# Minibinder variants against a bacterial CheW-like domain

The target is a bacterial CheW-like domain-containing protein. Its binding site is a hydrophobic surface of strands and a helix, bordered by arginine-bearing loops.

Target sequence: MPRAVICLHGGNRYAIPLSAVRRVTEMSYVSRVPRAPPSLLGIMNTQGRVACLVDLGPLVGLKARPARPEGKVVMLQRARGEVGIYVSEVAGIADLPAEARDLPERQGAAHAQVDSAEGPVKLIDPEQLQRAIDNLVEA

Starting binder, 68 residues: GKVELKFTVKTQDDKERVLRFLATLLIKTSDPDARRQAGDLFVKLKKTEVTEPFDVIITVPAEMLINQ

Predicted starting complex, target first:
């Protein structure tokens, strides 16, 4: 049973597999990138390294929204680049139930859902998430 | 092998295109030196006013320009 980071964003709960997460950090100052897609929030300095900050929203079928300073950054494990995912809140780490049901419609990188005591949790496919990030600079 | 890329910045539009390219490198490159250069150049260029033409130079692995 995989463990995941549980994130709150856009009124939904999302699970990002822990194996795809390098760490969770605080927001810091974000320099906007000119002419960038709405999901590319900007460039952030995190622990002495410069990283791209990407809004989870458009990657899971939601509209982009302005980042808030109270938000959190989920730094991803990546072979390429330094990328963090902006979410409104990180609720913690949890073991996912074994049974998940596919979403009736694909919602970007969100592909399935499980029930939890706090409500439904949408499961993020890490490969689809990473692909969506890579496509931000090609579209 | 490594390749030197040179961007001449004459206008605010040039500056913005180079900033976008540097951000692209931060998303896509696996080379730590190219990533470090891109980050450093992004921060410096963001603060630089375009009053006269200048060059931005970055050295990247040749594979990055051809391989996808």
């Amino acid at each position: 049973m995989p463990r995941a980071v549980i994130c709150l964003h856009g009124g939904n709960r999302y699970a990002i597999p822990l194996s795809a997460v390098r760490r969770v950090t605080e927001m810091s100052y974000v320099s906007r990138v000119p002419r960038a897609p709405p999901s590319l929030l900007g460039i952030m300095n995190t622990q002495g390294r410069v990283a791209c900050l990407v809004d989870l929203g458009p990657l899971v079928g939601l509209k982009a929204r302005p980042a808030r300073p109270e938000g959190k950054v989920v730094m991803l494990q990546r072979a390429r680049g330094e990328v963090g995912i902006y979410v409104s809140e990180v609720a913690g780490i949890a073991d996912l139930p074994a049974e998940a049901r596919d979403l009736p419609e694909r919602q970007g990188a969100a592909h399935a859902q499980v029930d939890s005591a706090e409500g439904p949790v949408k499961l993020i496919d890490p490969e689809q998430l990473q692909r969506a990030i890579d496509n931000l600079v090609e579209a | 092998g490594k390749v030197e890329l040179k961007f001449t910045v004459k206008t605010q539009d040039d500056k913005e295109r180079v900033l976008r390219f540097l951000a692209t490198l931060l998303i896509k490159t696996s080379d730590p030196d190219a990533r470090r250069q891109a980050g450093d150049l992004f921060v410096k260029l963001k603060k630089t006013e375009v009053t006269e033409p200048f060059d931005v130079i970055i050295t990247v692995p040749a594979e990055m320009l051809i391989n996808q």

The binder's first helix lies across target Val33, Pro34, Ile43, Val50 and Val137, with its second helix alongside. Every structure is computed, and every effect comes from comparing predicted interfaces, not from measurement. Each trial mutates the parent, the best design so far.

## Trial 1: p.Arg20Gly

Predicted binding after p.Arg20Gly is on par with the parent's. In the binder's first helix, Arg20 rests against target Ala36 and hydrogen-bonds to the target backbone at Arg35 and Leu136. Glycine only grazes target Val33, suggesting that those bonds bring little net benefit. The parent is retained.

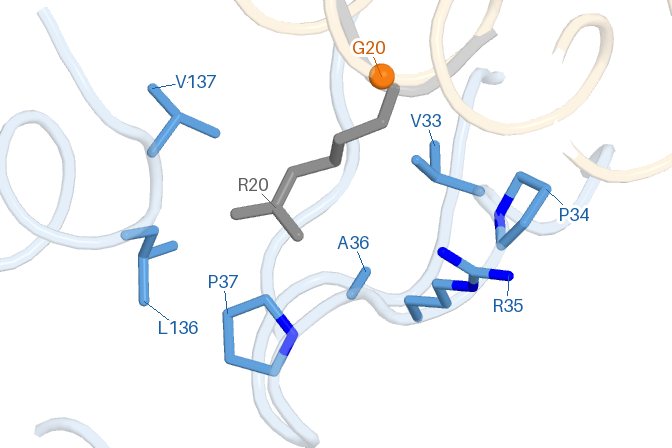
The p.Arg20Gly site, with the old residue gray, the new one orange and target residues including Arg35, Ala36 and Leu136 blue. In every panel, a dashed line is a polar contact in that particular model; the text goes by what most predictions agree on, which may be fewer bonds.

## Trial 2: p.Glu16Leu

With p.Glu16Leu in place, the binder is predicted to underperform the parent. Glu16, in the binder's first helix, lies against target Pro34 and forms a salt bridge with target Arg35. Leucine cannot pair with that charge, but the variant has no reliable placement, so its contacts are unknown.

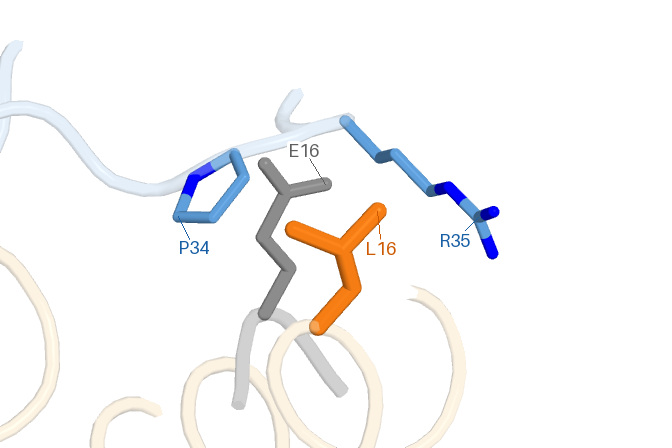
Binder p.Glu16Leu with target Pro34 and Arg35.

## Trial 3: p.Arg35Asn and p.Phe42Ser

Relative to the parent, p.Arg35Asn with p.Phe42Ser seems to leave modelled complex formation unaffected. In the second helix, binder Arg35 touches target Gly81 and Glu82 but sits near the similarly charged target Arg49. Neutral asparagine instead hydrogen-bonds to the backbone of target Val50. Serine gives up most of binder Phe42's packing against target Val33 and Ile43, and the binder's loop contacts shift. A gain may offset a loss, but neither mutation is isolated, and neither is kept.

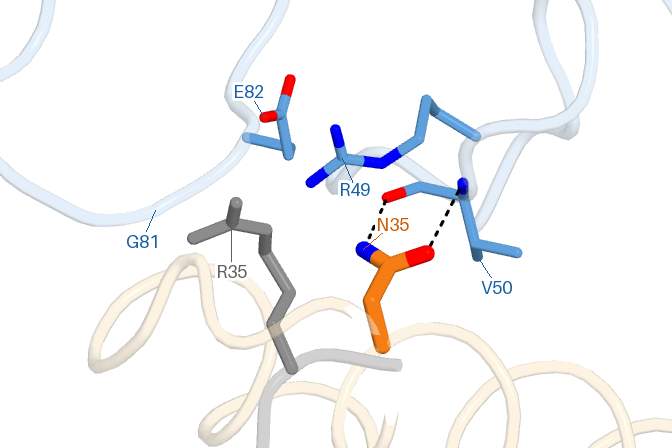
Binder p.Arg35Asn with target Arg49, Val50, Gly81 and Glu82.

## Trial 4: p.Arg20Lys and p.Lys46Ala

The variant carrying p.Arg20Lys and p.Lys46Ala has a computed affinity similar to the parent's. Binder Lys20 only skims the target loop around Pro34, without arginine's hydrogen bonds. In the second helix, alanine removes binder Lys46's bond to the backbone of target Arg32. These polar contacts appear dispensable, and the parent stands.

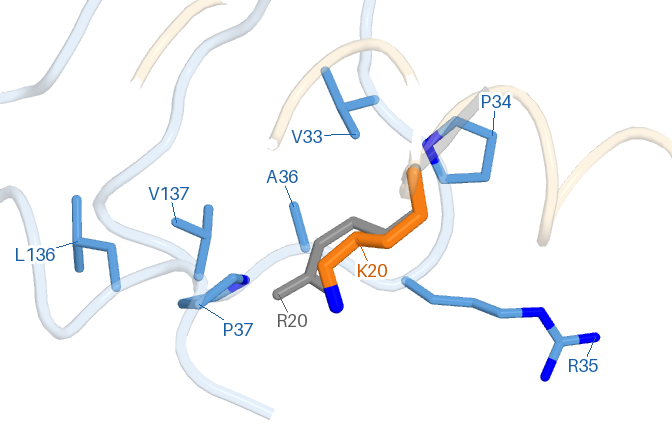
Binder p.Arg20Lys with target residues including Val33, Pro34 and Arg35.

## Trial 5: p.Leu26Asn

Binding after p.Leu26Asn is predicted to be worse than the parent's. Leu26, in the binder's first helix, nestles against target Ile43 and Val50 and shares a backbone hydrogen bond with target Glu82. A polar amide probably suits this greasy patch poorly, though the variant's position is too uncertain to assign contacts.

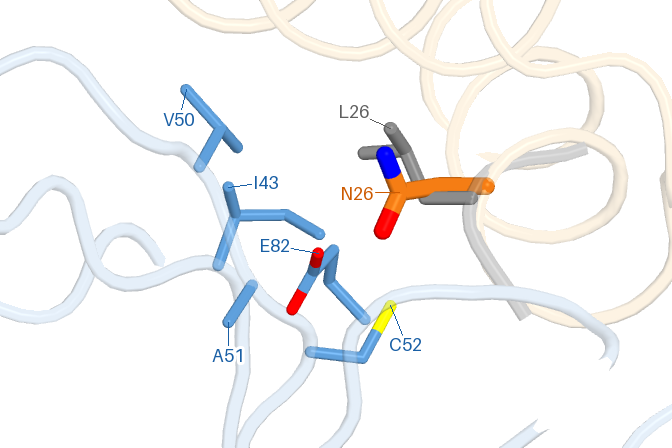
Binder p.Leu26Asn with target Ile43, Val50, Cys52 and Glu82.

## Trial 6: p.Lys28Leu and p.Val43Phe

With p.Lys28Leu and p.Val43Phe in place, the binder is predicted to outbind the parent. At the end of the first helix, binder Leu28 trades lysine's salt bridge with target Glu138 for packing against target Asp134, while still touching Val137. In the second helix, binder Val43 makes no consistent contact, whereas phenylalanine reaches target Ile43, Asn45 and Val50. Added nonpolar burial is a plausible cause, though the credit cannot be divided. Both mutations carry forward.

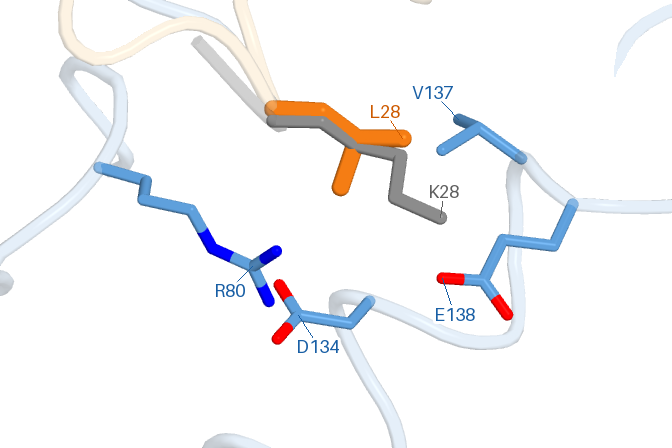
Binder p.Lys28Leu with target Arg80, Asp134, Val137 and Glu138.

## Trial 7: p.Phe42Val

Relative to the new parent, p.Phe42Val is predicted to strongly disfavor complex formation. Binder Phe42 spans target Val33 and Ile43, and valine may be too short to do so, although no dependable arrangement emerges. Serine was tolerated here, but in an earlier parent and alongside p.Arg35Asn, so the ring's importance may depend on context.

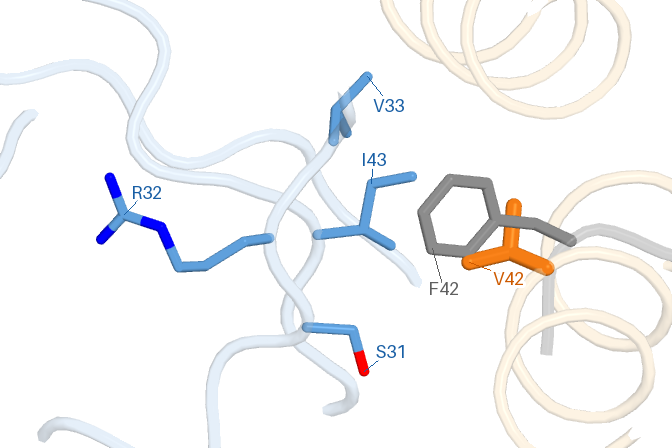
Binder p.Phe42Val with target Ser31, Arg32, Val33 and Ile43.

## Trial 8: p.Glu16Ile

The p.Glu16Ile variant has lower predicted affinity than the parent. Isoleucine preserves the packing against target Pro34 and Arg35 but loses the salt bridge, and binder Arg20 lets go of target Ala36, Leu136 and Val137. As with leucine, a hydrophobic side chain seems ill suited to this charged edge.

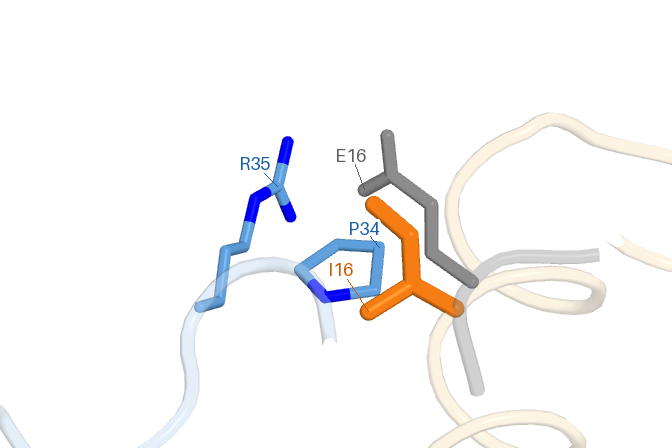
Binder p.Glu16Ile with target Pro34 and Arg35.

## Trial 9: p.Phe42Leu

Modelled binding after p.Phe42Leu is far worse than the parent's. The variant cannot be placed with confidence, so any explanation is tentative. In this parent, hydrophobicity alone seems unable to replace the flat ring lying against target Val33 and Ile43.

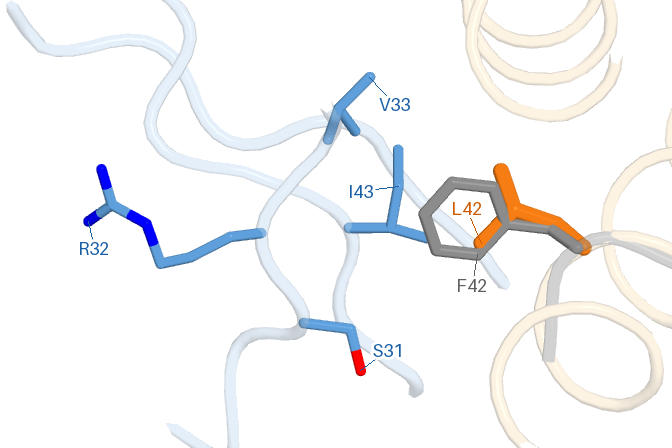
Binder p.Phe42Leu with target Ser31, Arg32, Val33 and Ile43.

## Trial 10: p.Thr24Leu

With p.Thr24Leu in the first helix, the binder is expected to underperform the parent. Both side chains touch target Val137. Neighbouring binder residues gain packing against target Val33, Ile43 and Cys52, while binder Arg20 loses target Ala36, Leu136 and Val137. The bulkier leucine may change how the helix sits.

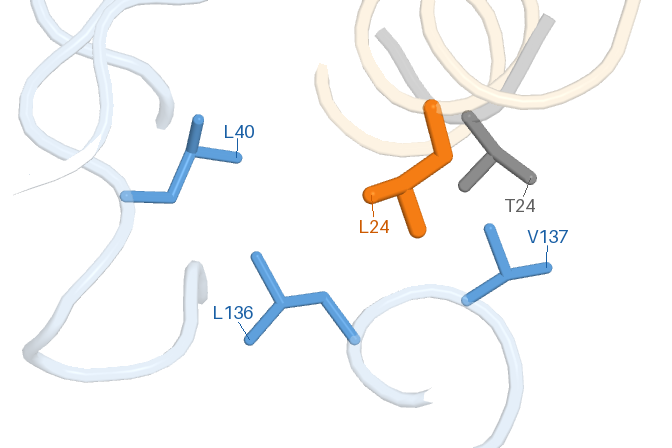
Binder p.Thr24Leu with target Leu40, Leu136 and Val137.

## Trial 11: p.Glu16Asp

Relative to the parent, p.Glu16Asp seems to leave predicted complex formation unchanged. The shorter aspartate still meets target Pro34 but loses both packing and the salt bridge with target Arg35. A negative charge nearby may be enough without direct pairing. The parent keeps glutamate.

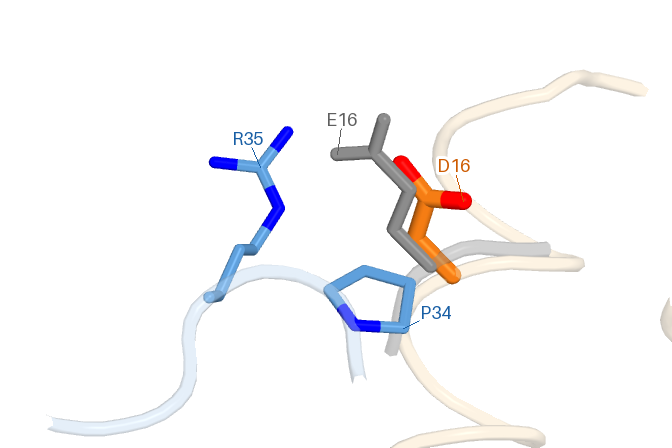
Binder p.Glu16Asp with target Pro34 and Arg35.

## Trial 12: p.Thr29Ser

The p.Thr29Ser variant has higher computed affinity than the parent and replaces it. In the loop after the first helix, binder Thr29 shares a backbone hydrogen bond with target Gly81, whereas serine only brushes target Arg80 and Gly81. Binder Arg35 shifts from target Glu82 to Arg80, and hydrogen bonds to target Leu136 and Glu82 disappear. These changes, mostly losses, do not explain the gain.

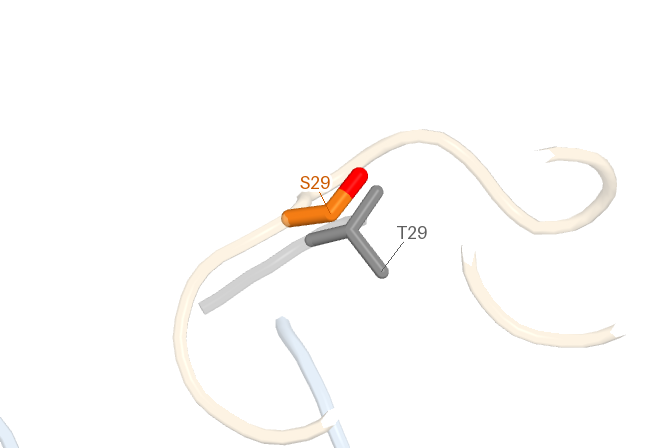
Binder p.Thr29Ser, with no target residue near enough to draw.

## Trial 13: p.Arg35Met

Predicted binding after p.Arg35Met is worse than the parent's. Binder Arg35 now lies against target Arg80 and Gly81, and methionine retains only Gly81. Reduced contact with this loop may matter, even though binder Leu26 regains its backbone bond with target Glu82.

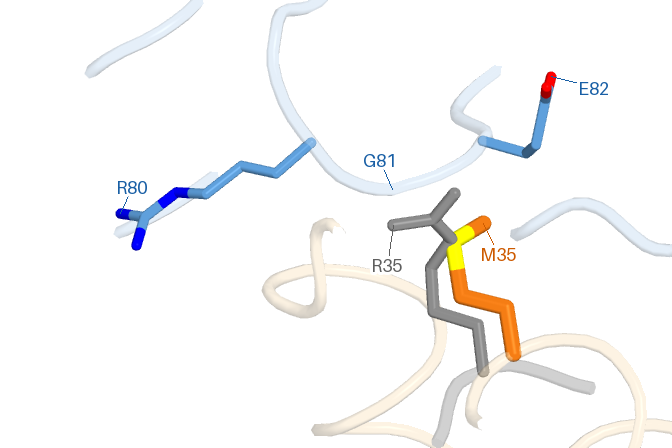
Binder p.Arg35Met with target Arg80, Gly81 and Glu82.

## Trial 14: p.Asp13Glu and p.Ser30Ala

With p.Asp13Glu and p.Ser30Ala in place, the binder is predicted to fall far short of the parent. Asp13, in the binder's first helix, forms a salt bridge with target Arg35, while the longer glutamate finds no lasting partner. In the loop, binder Ala30 presses against target Arg80, which serine only grazes, and binder Arg35 loses its contact there. The broken salt bridge is a plausible cause, but either mutation could be responsible.

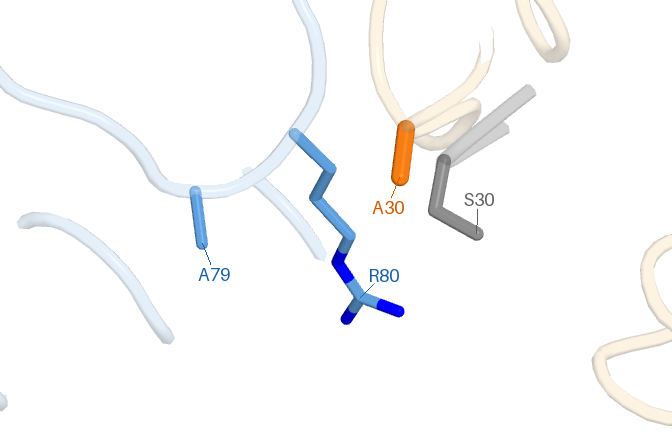
Binder p.Ser30Ala with target Ala79 and Arg80.

## Trial 15: p.Phe42Asn

Relative to the parent, p.Phe42Asn strongly disfavors modelled complex formation. Asparagine still touches target Ile43 and adds a hydrogen bond to target Ser31, but the ring's contact with Val33 is gone. Neither the new bond nor the contacts gained elsewhere appear to make up for the lost aromatic surface.

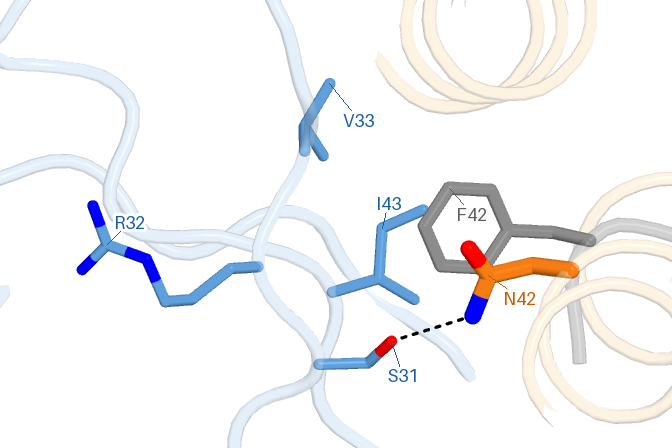
Binder p.Phe42Asn with target Ser31, Arg32, Val33 and Ile43.

## Trial 16: p.Glu16Asp

The p.Glu16Asp variant, now built on the parent carrying Ser29, has a predicted affinity similar to that parent's. Contact with target Pro34 again survives while the salt bridge to target Arg35 goes, supporting the inference that this bridge is optional. Glutamate stays.

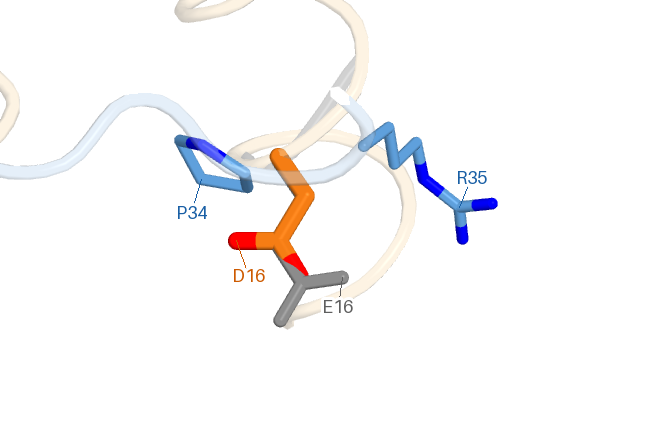
Binder p.Glu16Asp beside target Pro34 and Arg35.

## Trial 17: p.Leu26Trp

Computed binding after p.Leu26Trp is worse than the parent's. Tryptophan keeps contact with target Val50 and makes hydrogen bonds to the backbone of target Gly81 and Glu82, but loses target Ile43. Taken with the asparagine result, this suggests that the patch needs a nonpolar side chain of about leucine's size.

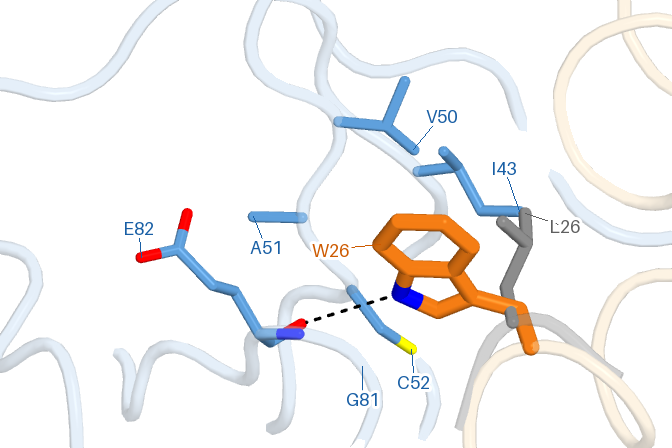
Binder p.Leu26Trp with target Ile43, Val50, Gly81 and Glu82.

## Trial 18: p.Leu65Ala

With p.Leu65Ala in place, the binder is predicted to outbind the parent, and the mutation carries forward. The position lies in the binder's third helix, where neither leucine nor alanine consistently reaches the target. The contacts offer no explanation.

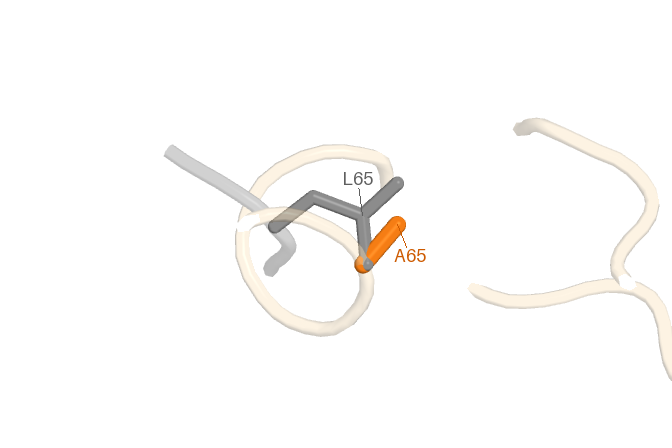
Binder p.Leu65Ala, with no target residue close enough to show.

## Trial 19: p.Asn67Tyr

Relative to the parent, p.Asn67Tyr is predicted to favor complex formation, and it is kept. Asn67, in the binder's third helix, has no stable target contact, whereas tyrosine lies against target Glu138. The larger ring probably extends the interface along the target helix.

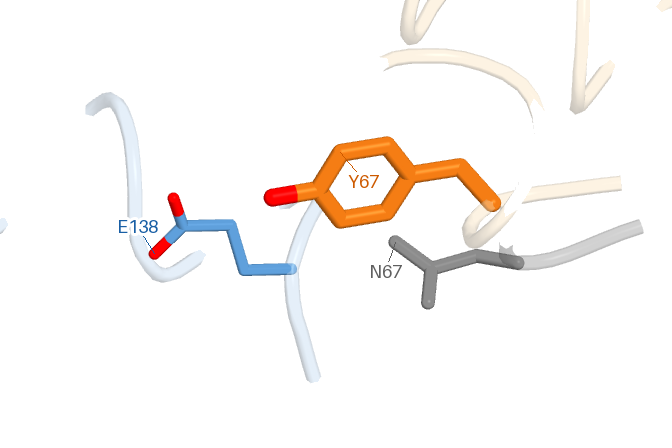
Binder p.Asn67Tyr with target Glu138.

## The design with p.Lys28Leu, p.Thr29Ser, p.Val43Phe, p.Leu65Ala and p.Asn67Tyr

The best design combines these five mutations. Its predicted binding is far better than the starting binder's, and its interface is modelled with confidence.

Final binder: GKVELKFTVKTQDDKERVLRFLATLLILSSDPDARRQAGDLFFKLKKTEVTEPFDVIITVPAEMAIYQ

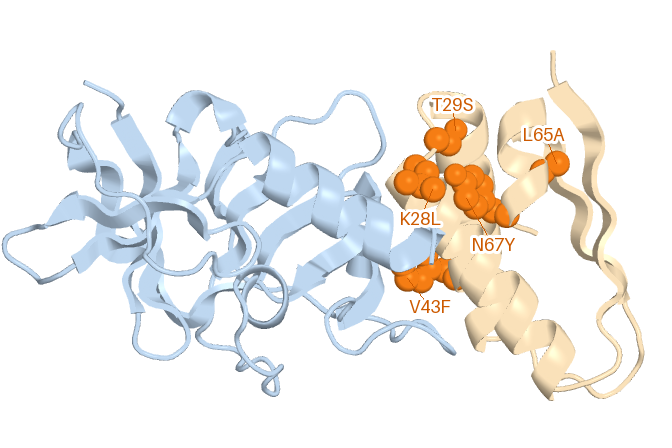
The final complex, with the target pale blue, the binder pale orange and side chains that differ from the start as orange spheres.

## What this target wants from a binder

The predictions favor a closely fitted hydrophobic centre, with binder Leu26 against target Ile43 and Val50, and binder Phe42 against target Val33 and Ile43. Binder Leu28 and Phe43, favored as a pair, broaden that surface. Binder Ile27 also sits centrally, against target Leu40, Cys52 and Val137, but is untested.

At the rim, the predictions favor acidic residues facing target Arg35: glutamate or aspartate at binder position 16 and, less certainly, aspartate at 13. They also favor binder Tyr67 against target Glu138, along with binder Ser29 and Ala65, whose benefits remain unexplained. Binder positions 20 and 46 appear tolerant.

The predictions argue against aliphatic residues at binder position 16, leucine at 24, asparagine or tryptophan at 26, methionine at 35, and Glu13 combined with Ala30. Above all, they favor keeping the ring at 42, where every replacement made on its own carries a large predicted cost.